# A nanobody against an unannotated Acidimicrobiales protein

The target is an unannotated protein from Acidimicrobiales, or possibly one domain of it.

Target sequence: MNTEADVVWVDGHSDYGHAFEVFWEKYGREVGPKTTVLILGDARNNYHASQSWVIKEMSKKARHVYWLNPEPKAYWDTGDSIVSDYGAHTDGVFECRNLRQLEKFVDILE

Starting nanobody, numbered sequentially: QVQLQESGGGLVQAGGSLRLSCAASGSLSDHNAVGWYRQAPGKQREFVAISYRSIRIYAGSVKGRFTISRDNAKNTVYLQMNSLEPEDTAVYYCNVLKGGTDYWGQGTQVTVSA

Predicted structure:
């Protein structure tokens, strides 16, 4: 987990549900109305339990919850990608695959 | 104008590591997004890693194995590549966004043998 100016990052890889549970157990109490939660990853959960309830809880406590997905949009929700399931609990899901997309997203944070 | 020069590529056995460097001719700051892309023969150039401020995003195929970093005092961007696989074989390109313009290096060849 990383922080910068009331921003908390959650980085998932192959087992997002586990990553969310670990994050919530360790840092969930620090999430508050000034917090922006950034979730980074392709949402390819390798068919594990989603644990999307954690994102719902983040959304109740946080100012914003955003998802940054490095895969092309055409690949979202294909195979083991569950972008729509996770994204339904966020304030937005953004494709971030190049410098312009990343710069544009950072502009949204303000 | 920014000129970028990659170095550190070469031939390495599977499971090995390499560290790529990208020297910029102009100053770099936290306001300059930086990244690495790669292109294998006959394939389209693909995203590897990008970084802006404290945010770092990786392609799924390299996540957990590659690390992007930078040293602004040296105007240099790095890509640490661990646990290399033959599928990582490609020309690797450095990319910097400054003043609304994308700058690209000439590329450095990385070849991973079985």
């Amino acid at each position: 987990m990383n922080t910068e100016a009331d921003v908390v990052w959650v980085d998932g890889h192959s087992d997002y549900g586990h990553a969310f549970e670990v994050f919530w157990e360790k840092y969930g109490r620090e999430v508050g109305p000034k917090t922006t939660v950034l979730i980074l990853g392709d949402a390819r959960n390798n068919y594990h339990a989603s644990q999307s309830w954690v994102i719902k809880e983040m959304s109740k406590k946080a100012r914003h919850v955003y998802w940054l997905n490095p895969e092309p949009k055409a690949y979202w929700d294909t195979g083991d990608s569950i972008v729509s399931d996770y994204g339904a609990h966020t304030d937005g899901v953004f494709e971030c695959r190049n410098l312009r997309q990343l710069e544009k997203f950072v502009d949204i944070l303000e | 104008q920014v000129q970028l020069q990659e170095s550190g590529g070469g031939l390495v056995q599977a499971g090995g590591s390499l560290r790529l460097s990208c020297a910029a001719s102009g100053s770099l700051s936290d306001h300059n997004a930086v990244g690495w892309y790669r292109q294998a023969p006959g394939k389209q150039r693909e995203f590897v890693a990008i970084s802006y401020r404290s945010i770092r995003i990786y392609a799924g195929s390299v996540k957990g194995r590659f690390t992007i970093s930078r040293d602004n005092a040296k105007n240099t961007v790095y890509l640490q590549m661990n646990s290399l696989e033959p599928e990582d074989t490609a020309v690797y390109y450095c990319n910097v966004l400054k003043g609304g313009t994308d700058y690209w290096g000439q590329g450095t060849q990385v070849t991973v043998s079985a």

All structures and binding effects described here come from computation rather than experiment.

## The loops facing target residues 97 to 102

The first variant changed I to F at position 50, Y to I at 58 and D to Y at 102. It was a far poorer predicted binder than the start, with no reliable docking. In the starting nanobody, I50 of CDR2 lay against the target's R97, N98, L99 and L102, while Y58 grazed P70. D102 of CDR3 formed a salt bridge with target R100. Crowding at 50 or the lost charge could have contributed.

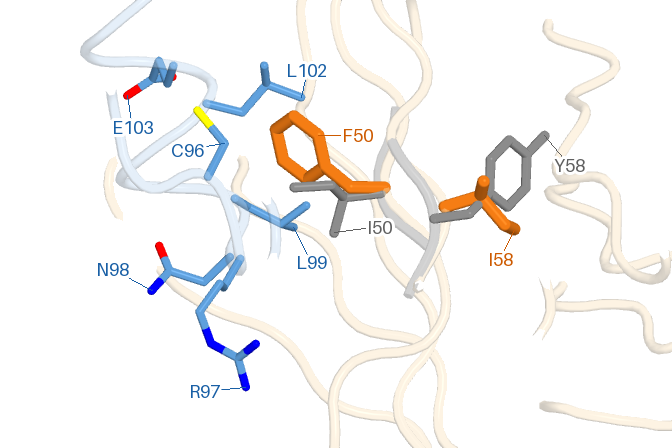
I to F at 50 and Y to I at 58, overlaid on the earlier pose near target R97, L99 and L102, with old side chains gray, new ones orange and target residues blue. Only one of the repeated predictions is pictured each time, with dashes for its possible hydrogen bonds; the discussion ignores those that don't recur across predictions.

With G to W at position 100 alone, predicted affinity was much lower. The glycine's backbone had hydrogen-bonded to target R100, whereas the mutant had no trustworthy placement. The large indole may have disturbed this stretch of CDR3.

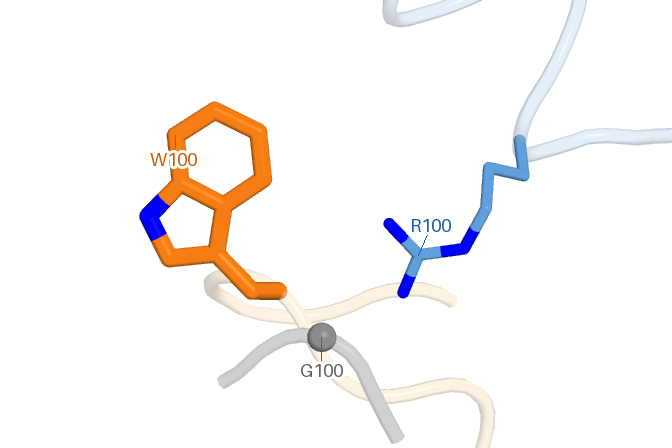
G to W at position 100, beside target R100.

Combining V to L at position 34, R to Q at 56 and G to V at 100 made the modelled interaction much weaker. Binder residues 34 and 56 still brushed target L99 and L40, respectively, and V100 kept the backbone hydrogen bond. These contacts did not explain the drop.

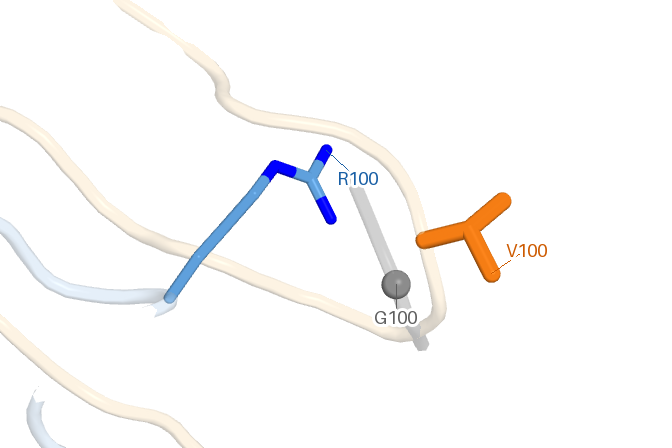
G to V at position 100, beside target R100.

V to F at position 96 was predicted to be very harmful. This CDR3 valine had scarcely reached target L99, yet its replacement left the complex uncertain. The ring may have upset the nanobody's own packing.

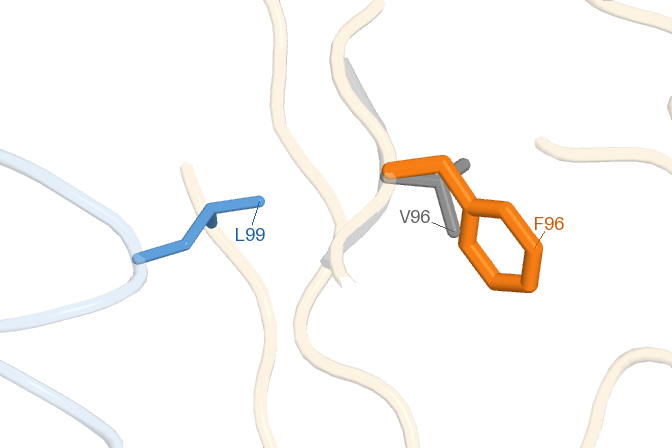
V to F at position 96, overlaid on the earlier pose near target L99.

## CDR1 and the CDR2 hairpin

A to P at position 33 gave a better predicted binder, which became the working design. Both residues rested against target L99. Proline offers more nonpolar surface and restricts the backbone, so it may have improved the fit or steadied CDR1.

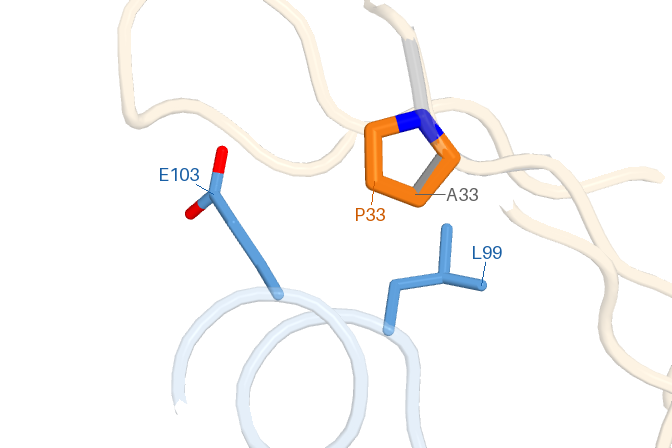
A to P at position 33, with target L99 and E103.

The next variant carried I to T at position 50, S to I at 51 and S to A at 54. It scored far below the working design and lacked a dependable pose. Binder S51 had only skimmed target L102, but S54 had touched W9 and hydrogen-bonded to E4. Alanine could not supply that side-chain bond, and threonine brought polarity toward the target's leucines. Neither effect was isolated.

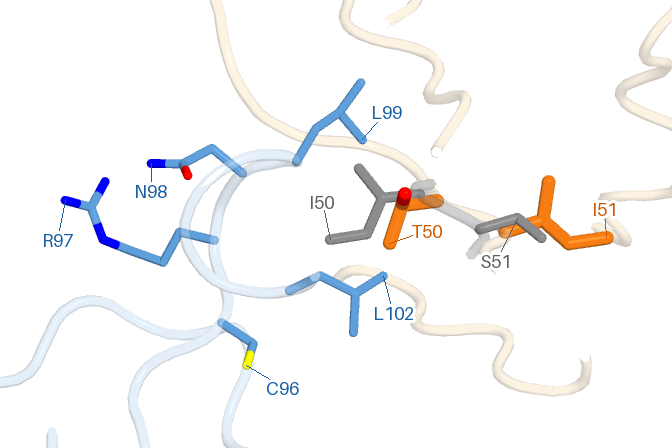
I to T at 50 and S to I at 51, near target R97, L99 and L102.

Predicted affinity was higher after I to A at position 50, Y to H at 52 and S to Y at 54, and all three mutations were carried forward. Binder A50 made only faint contact with target L99 and L102, while H52 preserved the tyrosine's contacts with L102, E103 and V106. Y54 gave up the hydrogen bond but spread across target E4, V7, W9 and L109, and neighbouring binder I55 gained contact with F105. Covering this largely hydrophobic patch plausibly outweighed the thinner packing at 50.

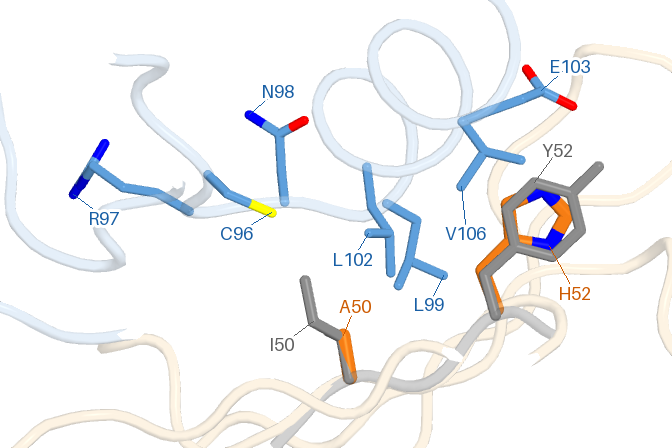
Y to H at 52 and I to A at 50, near target L99, L102, E103 and V106.

## Around the target's L99, L40 and L68

Together, G to Y at position 35, R to K at 53 and L to D at 97 were predicted to be severely harmful. No convincing complex emerged. Binder G35 and R53 had been marginal contacts of target L99 and V106, but L97 had leaned on L99, R100 and E103. Aspartate put a negative charge beside a leucine and a glutamate, and tyrosine may have lacked room.

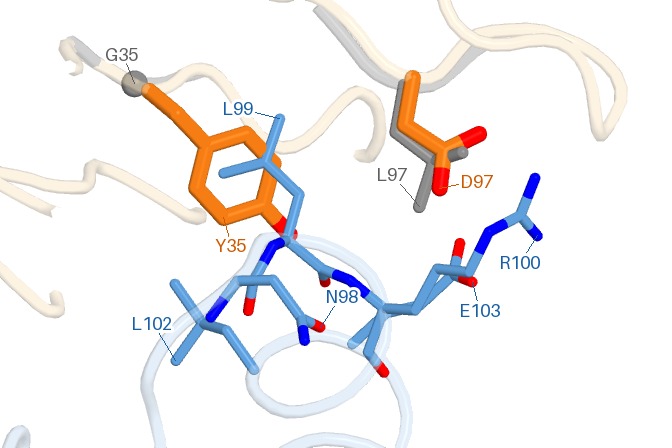
L to D at 97 and G to Y at 35, overlaid on the earlier pose near target L99, R100 and E103.

A variant with G to V at position 35, I to A at 57 and Y to L at 58 was a much poorer predicted binder. Its placement was unresolved. Of the original residues, only I57 had made substantial contact, with target L68, P70 and C96, and alanine was probably too short to replace it.

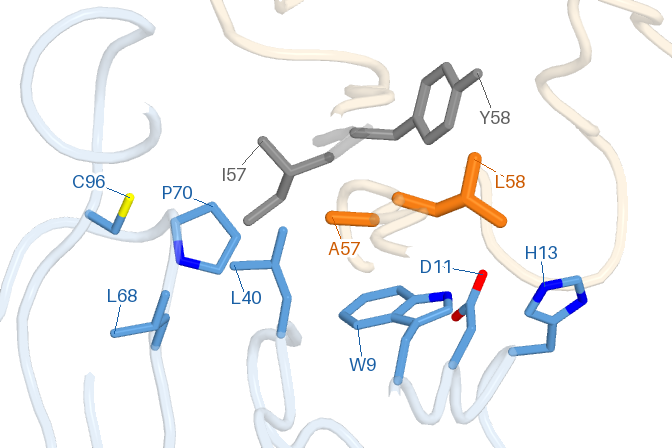
I to A at 57 and Y to L at 58, near target L40, L68, P70 and C96.

The modelled interaction got stronger with A to I at position 50, I to L at 57 and D to T at 102, making this the working design. The restored I50 again met target R97, N98, L99 and L102. Binder L57 kept target L68 and C96 and traded P70 for L40. T102 lost the salt bridge and only grazed target L99 and R100. The bridge was therefore dispensable here, perhaps because better nonpolar packing compensated.

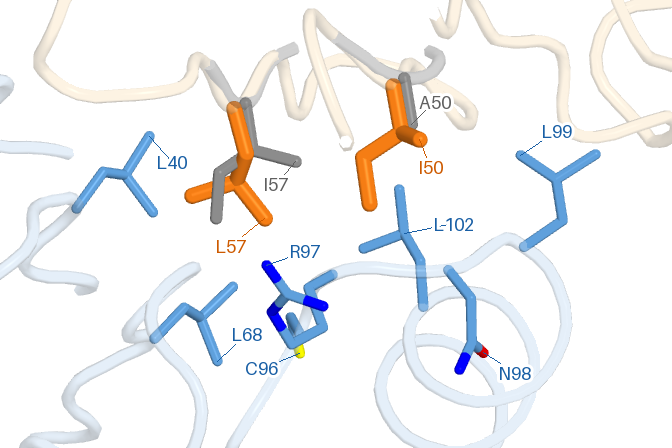
I to L at 57 and A to I at 50, near target L40, L68, C96, L99 and L102.

Changing I to V at position 50, Y to R at 54 and L to G at 97 left predicted affinity far lower, without a credible binding geometry. The mutations shortened a contact with target L99, set a charge against V7, W9 and L109, and removed the side chain spanning L99, R100 and E103. Any of these could have mattered.

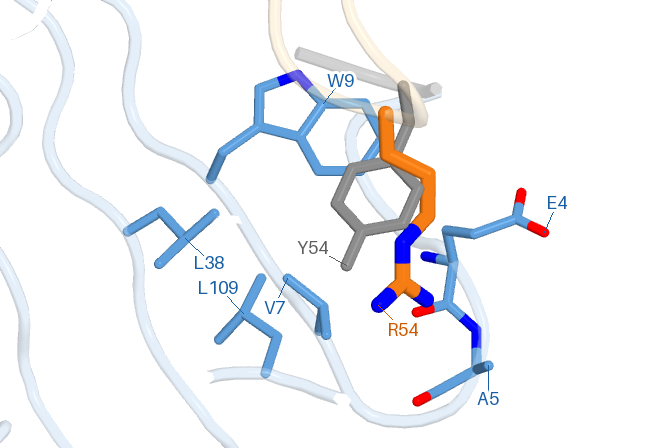
Y to R at position 54, overlaid on the earlier pose near target E4, V7, W9 and L109.

On its own, L to A at position 57 scored far below the working design. Alanine lost target L68 and hardly reached L40 and C96, and binder K63 lost its contact with H13. New contacts from binder I50 to C96 and I55 to W9 did not compensate. The pocket evidently needed a larger hydrophobic side chain.

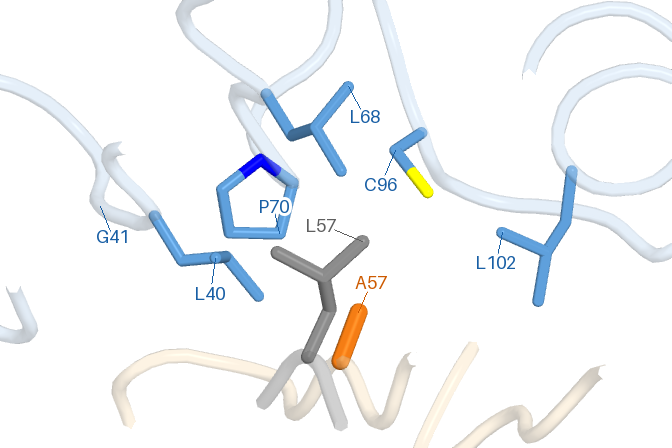
L to A at position 57, with target L40, L68 and C96.

G to Q at position 35, G to H at 100 and T to L at 101 together greatly weakened the modelled interaction. The pose became unreliable. Binder G100 had supplied the backbone bond to target R100, while G35 and T101 had just brushed L99 and R100, respectively. All three side chains grew, so crowding was possible.

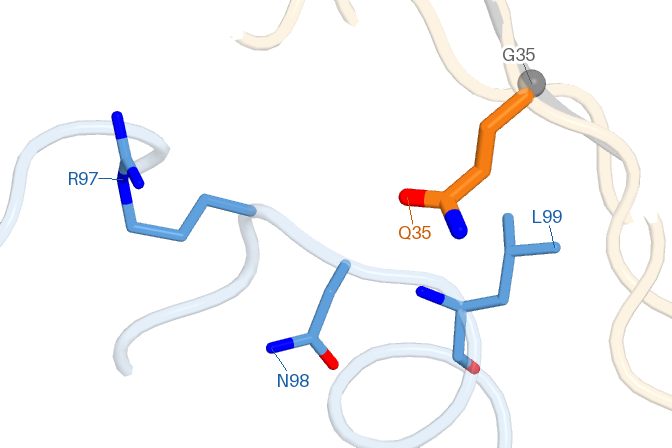
G to Q at position 35, overlaid on the earlier pose near target R97, N98 and L99.

Another variant combined V to A at position 34, Y to T at 54 and L to D at 57. Its predicted affinity was much lower, and it could not be docked with any certainty. Binder V34 had contributed little contact. Threonine removed the ring covering target V7, W9 and L109, and aspartate aimed a charge at L40, L68 and C96, where burying it would probably be costly.

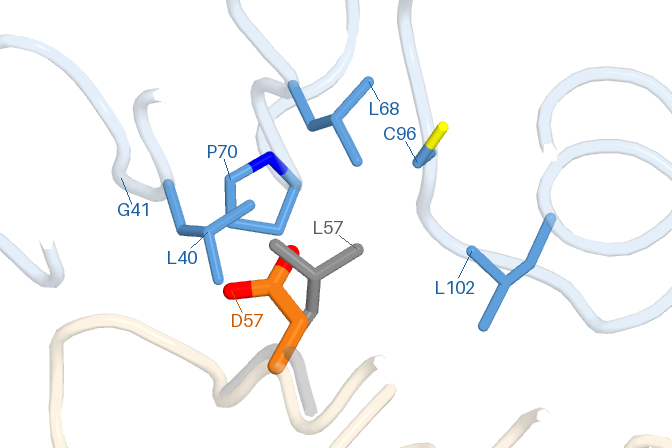
L to D at position 57, overlaid on the earlier pose near target L40, L68 and C96.

## The target's helical face and the lighter contacts

H to L at position 52, R to F at 56 and G to E at 100 were jointly predicted to be harmless, but brought no gain and were not kept. Binder L52 retained target L102 and V106, although both it and P33 lost contact with E103. F56 remained at the fringe of L40, and E100 kept the backbone bond. Glycine at 100 was thus not essential in this combination. A flexible, acidic side chain may suit the neighbouring target arginine.

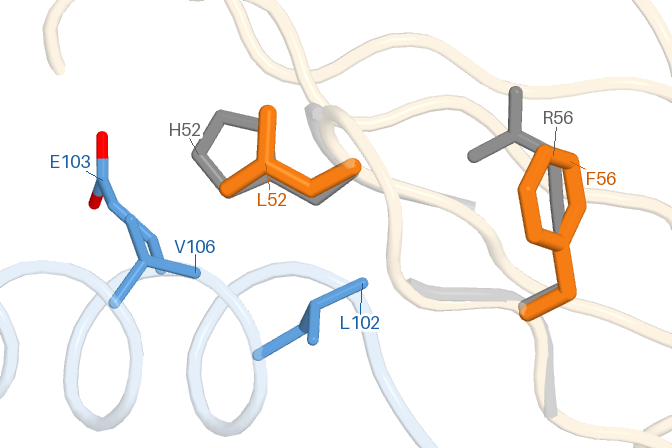
H to L at 52 and R to F at 56, with target L102, E103 and V106.

G to E at position 35 alone produced a far poorer predicted binder with no well-defined pose. The glycine had made minimal contact with target L99. Since every variant with a side chain here fared badly, the likely role of G35 was to leave space.

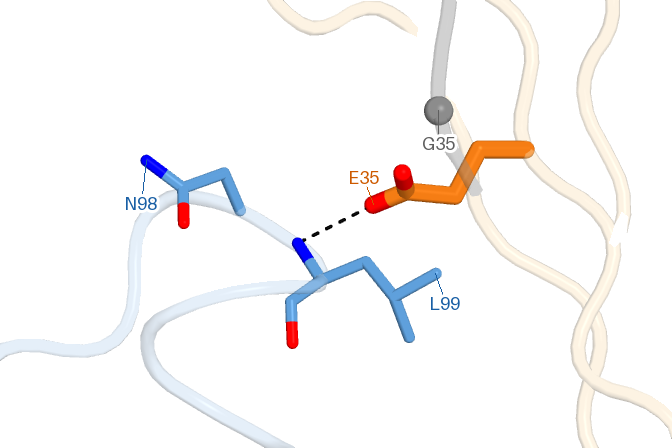
G to E at position 35, near target N98 and L99.

Predicted affinity was lower with Y to T at position 58. Both residues only skirted target P70, so the contacts offered no explanation. The tyrosine may have supported CDR2 internally.

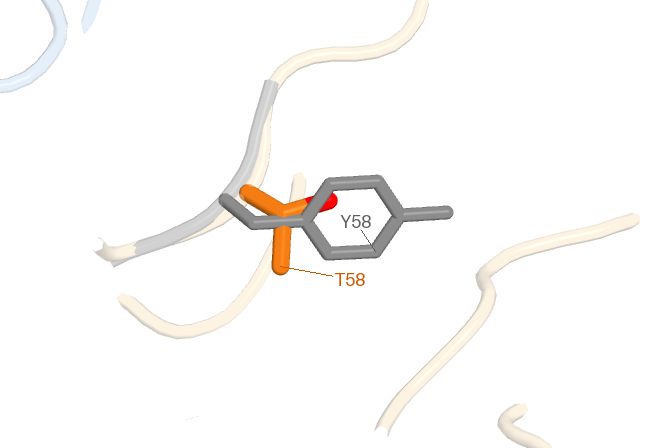
Y to T at position 58, with no target residue close enough to be drawn.

N to Y at position 95 was predicted to be highly harmful. Binder N95 had sat against target L99, and the mutant found no secure placement. The ring was probably too large for that space.

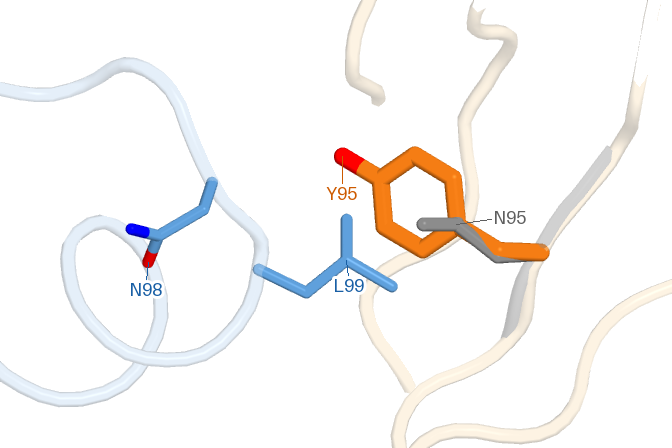
N to Y at position 95, overlaid on the earlier pose near target N98 and L99.

## What the target favors

The best design differed from the start by P33, H52, Y54, L57 and T102. It was a far better predicted binder, with a confidently modelled interface.

Final sequence: QVQLQESGGGLVQAGGSLRLSCAASGSLSDHNPVGWYRQAPGKQREFVAISHRYIRLYAGSVKGRFTISRDNAKNTVYLQMNSLEPEDTAVYYCNVLKGGTTYWGQGTQVTVSA

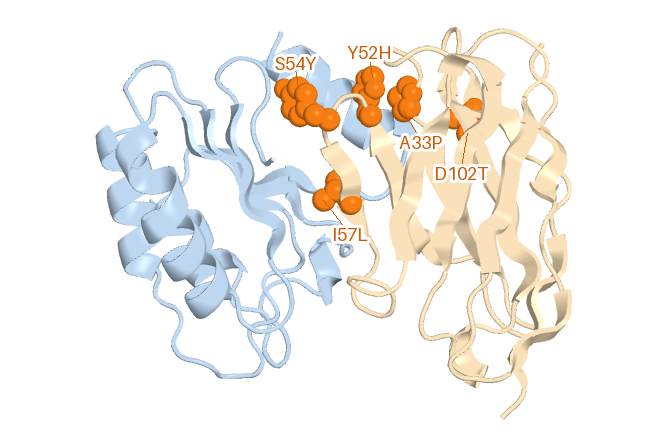
The final complex, with the target pale blue, the binder pale orange and side chains that differ from the start as orange spheres.

The predictions favor close hydrophobic packing at three sites. Target L99 and L102 suit compact nonpolar partners, supplied by binder P33, I50 and L97, with the modestly sized N95 alongside. The pocket at target L40, L68 and C96 suits leucine or isoleucine at 57, next to I55. The patch at target V7, W9 and L109 appears to suit an aromatic ring at 54, although that mutation was never tested alone.

Around these sites, binder F47 lay against target P70 and R97, and H52 against L102, E103 and V106. Binder Y37 and G100 hydrogen-bonded with target R97 and R100, while K63 and R53 formed salt bridges with D11 and E110. The bridge from binder position 102 was expendable.

The predictions argue for keeping G35 and Y58, and against bulky rings at binder positions 95, 96 and 100 or a short side chain at 57. Less directly, they also disfavor charges facing the hydrophobic patches.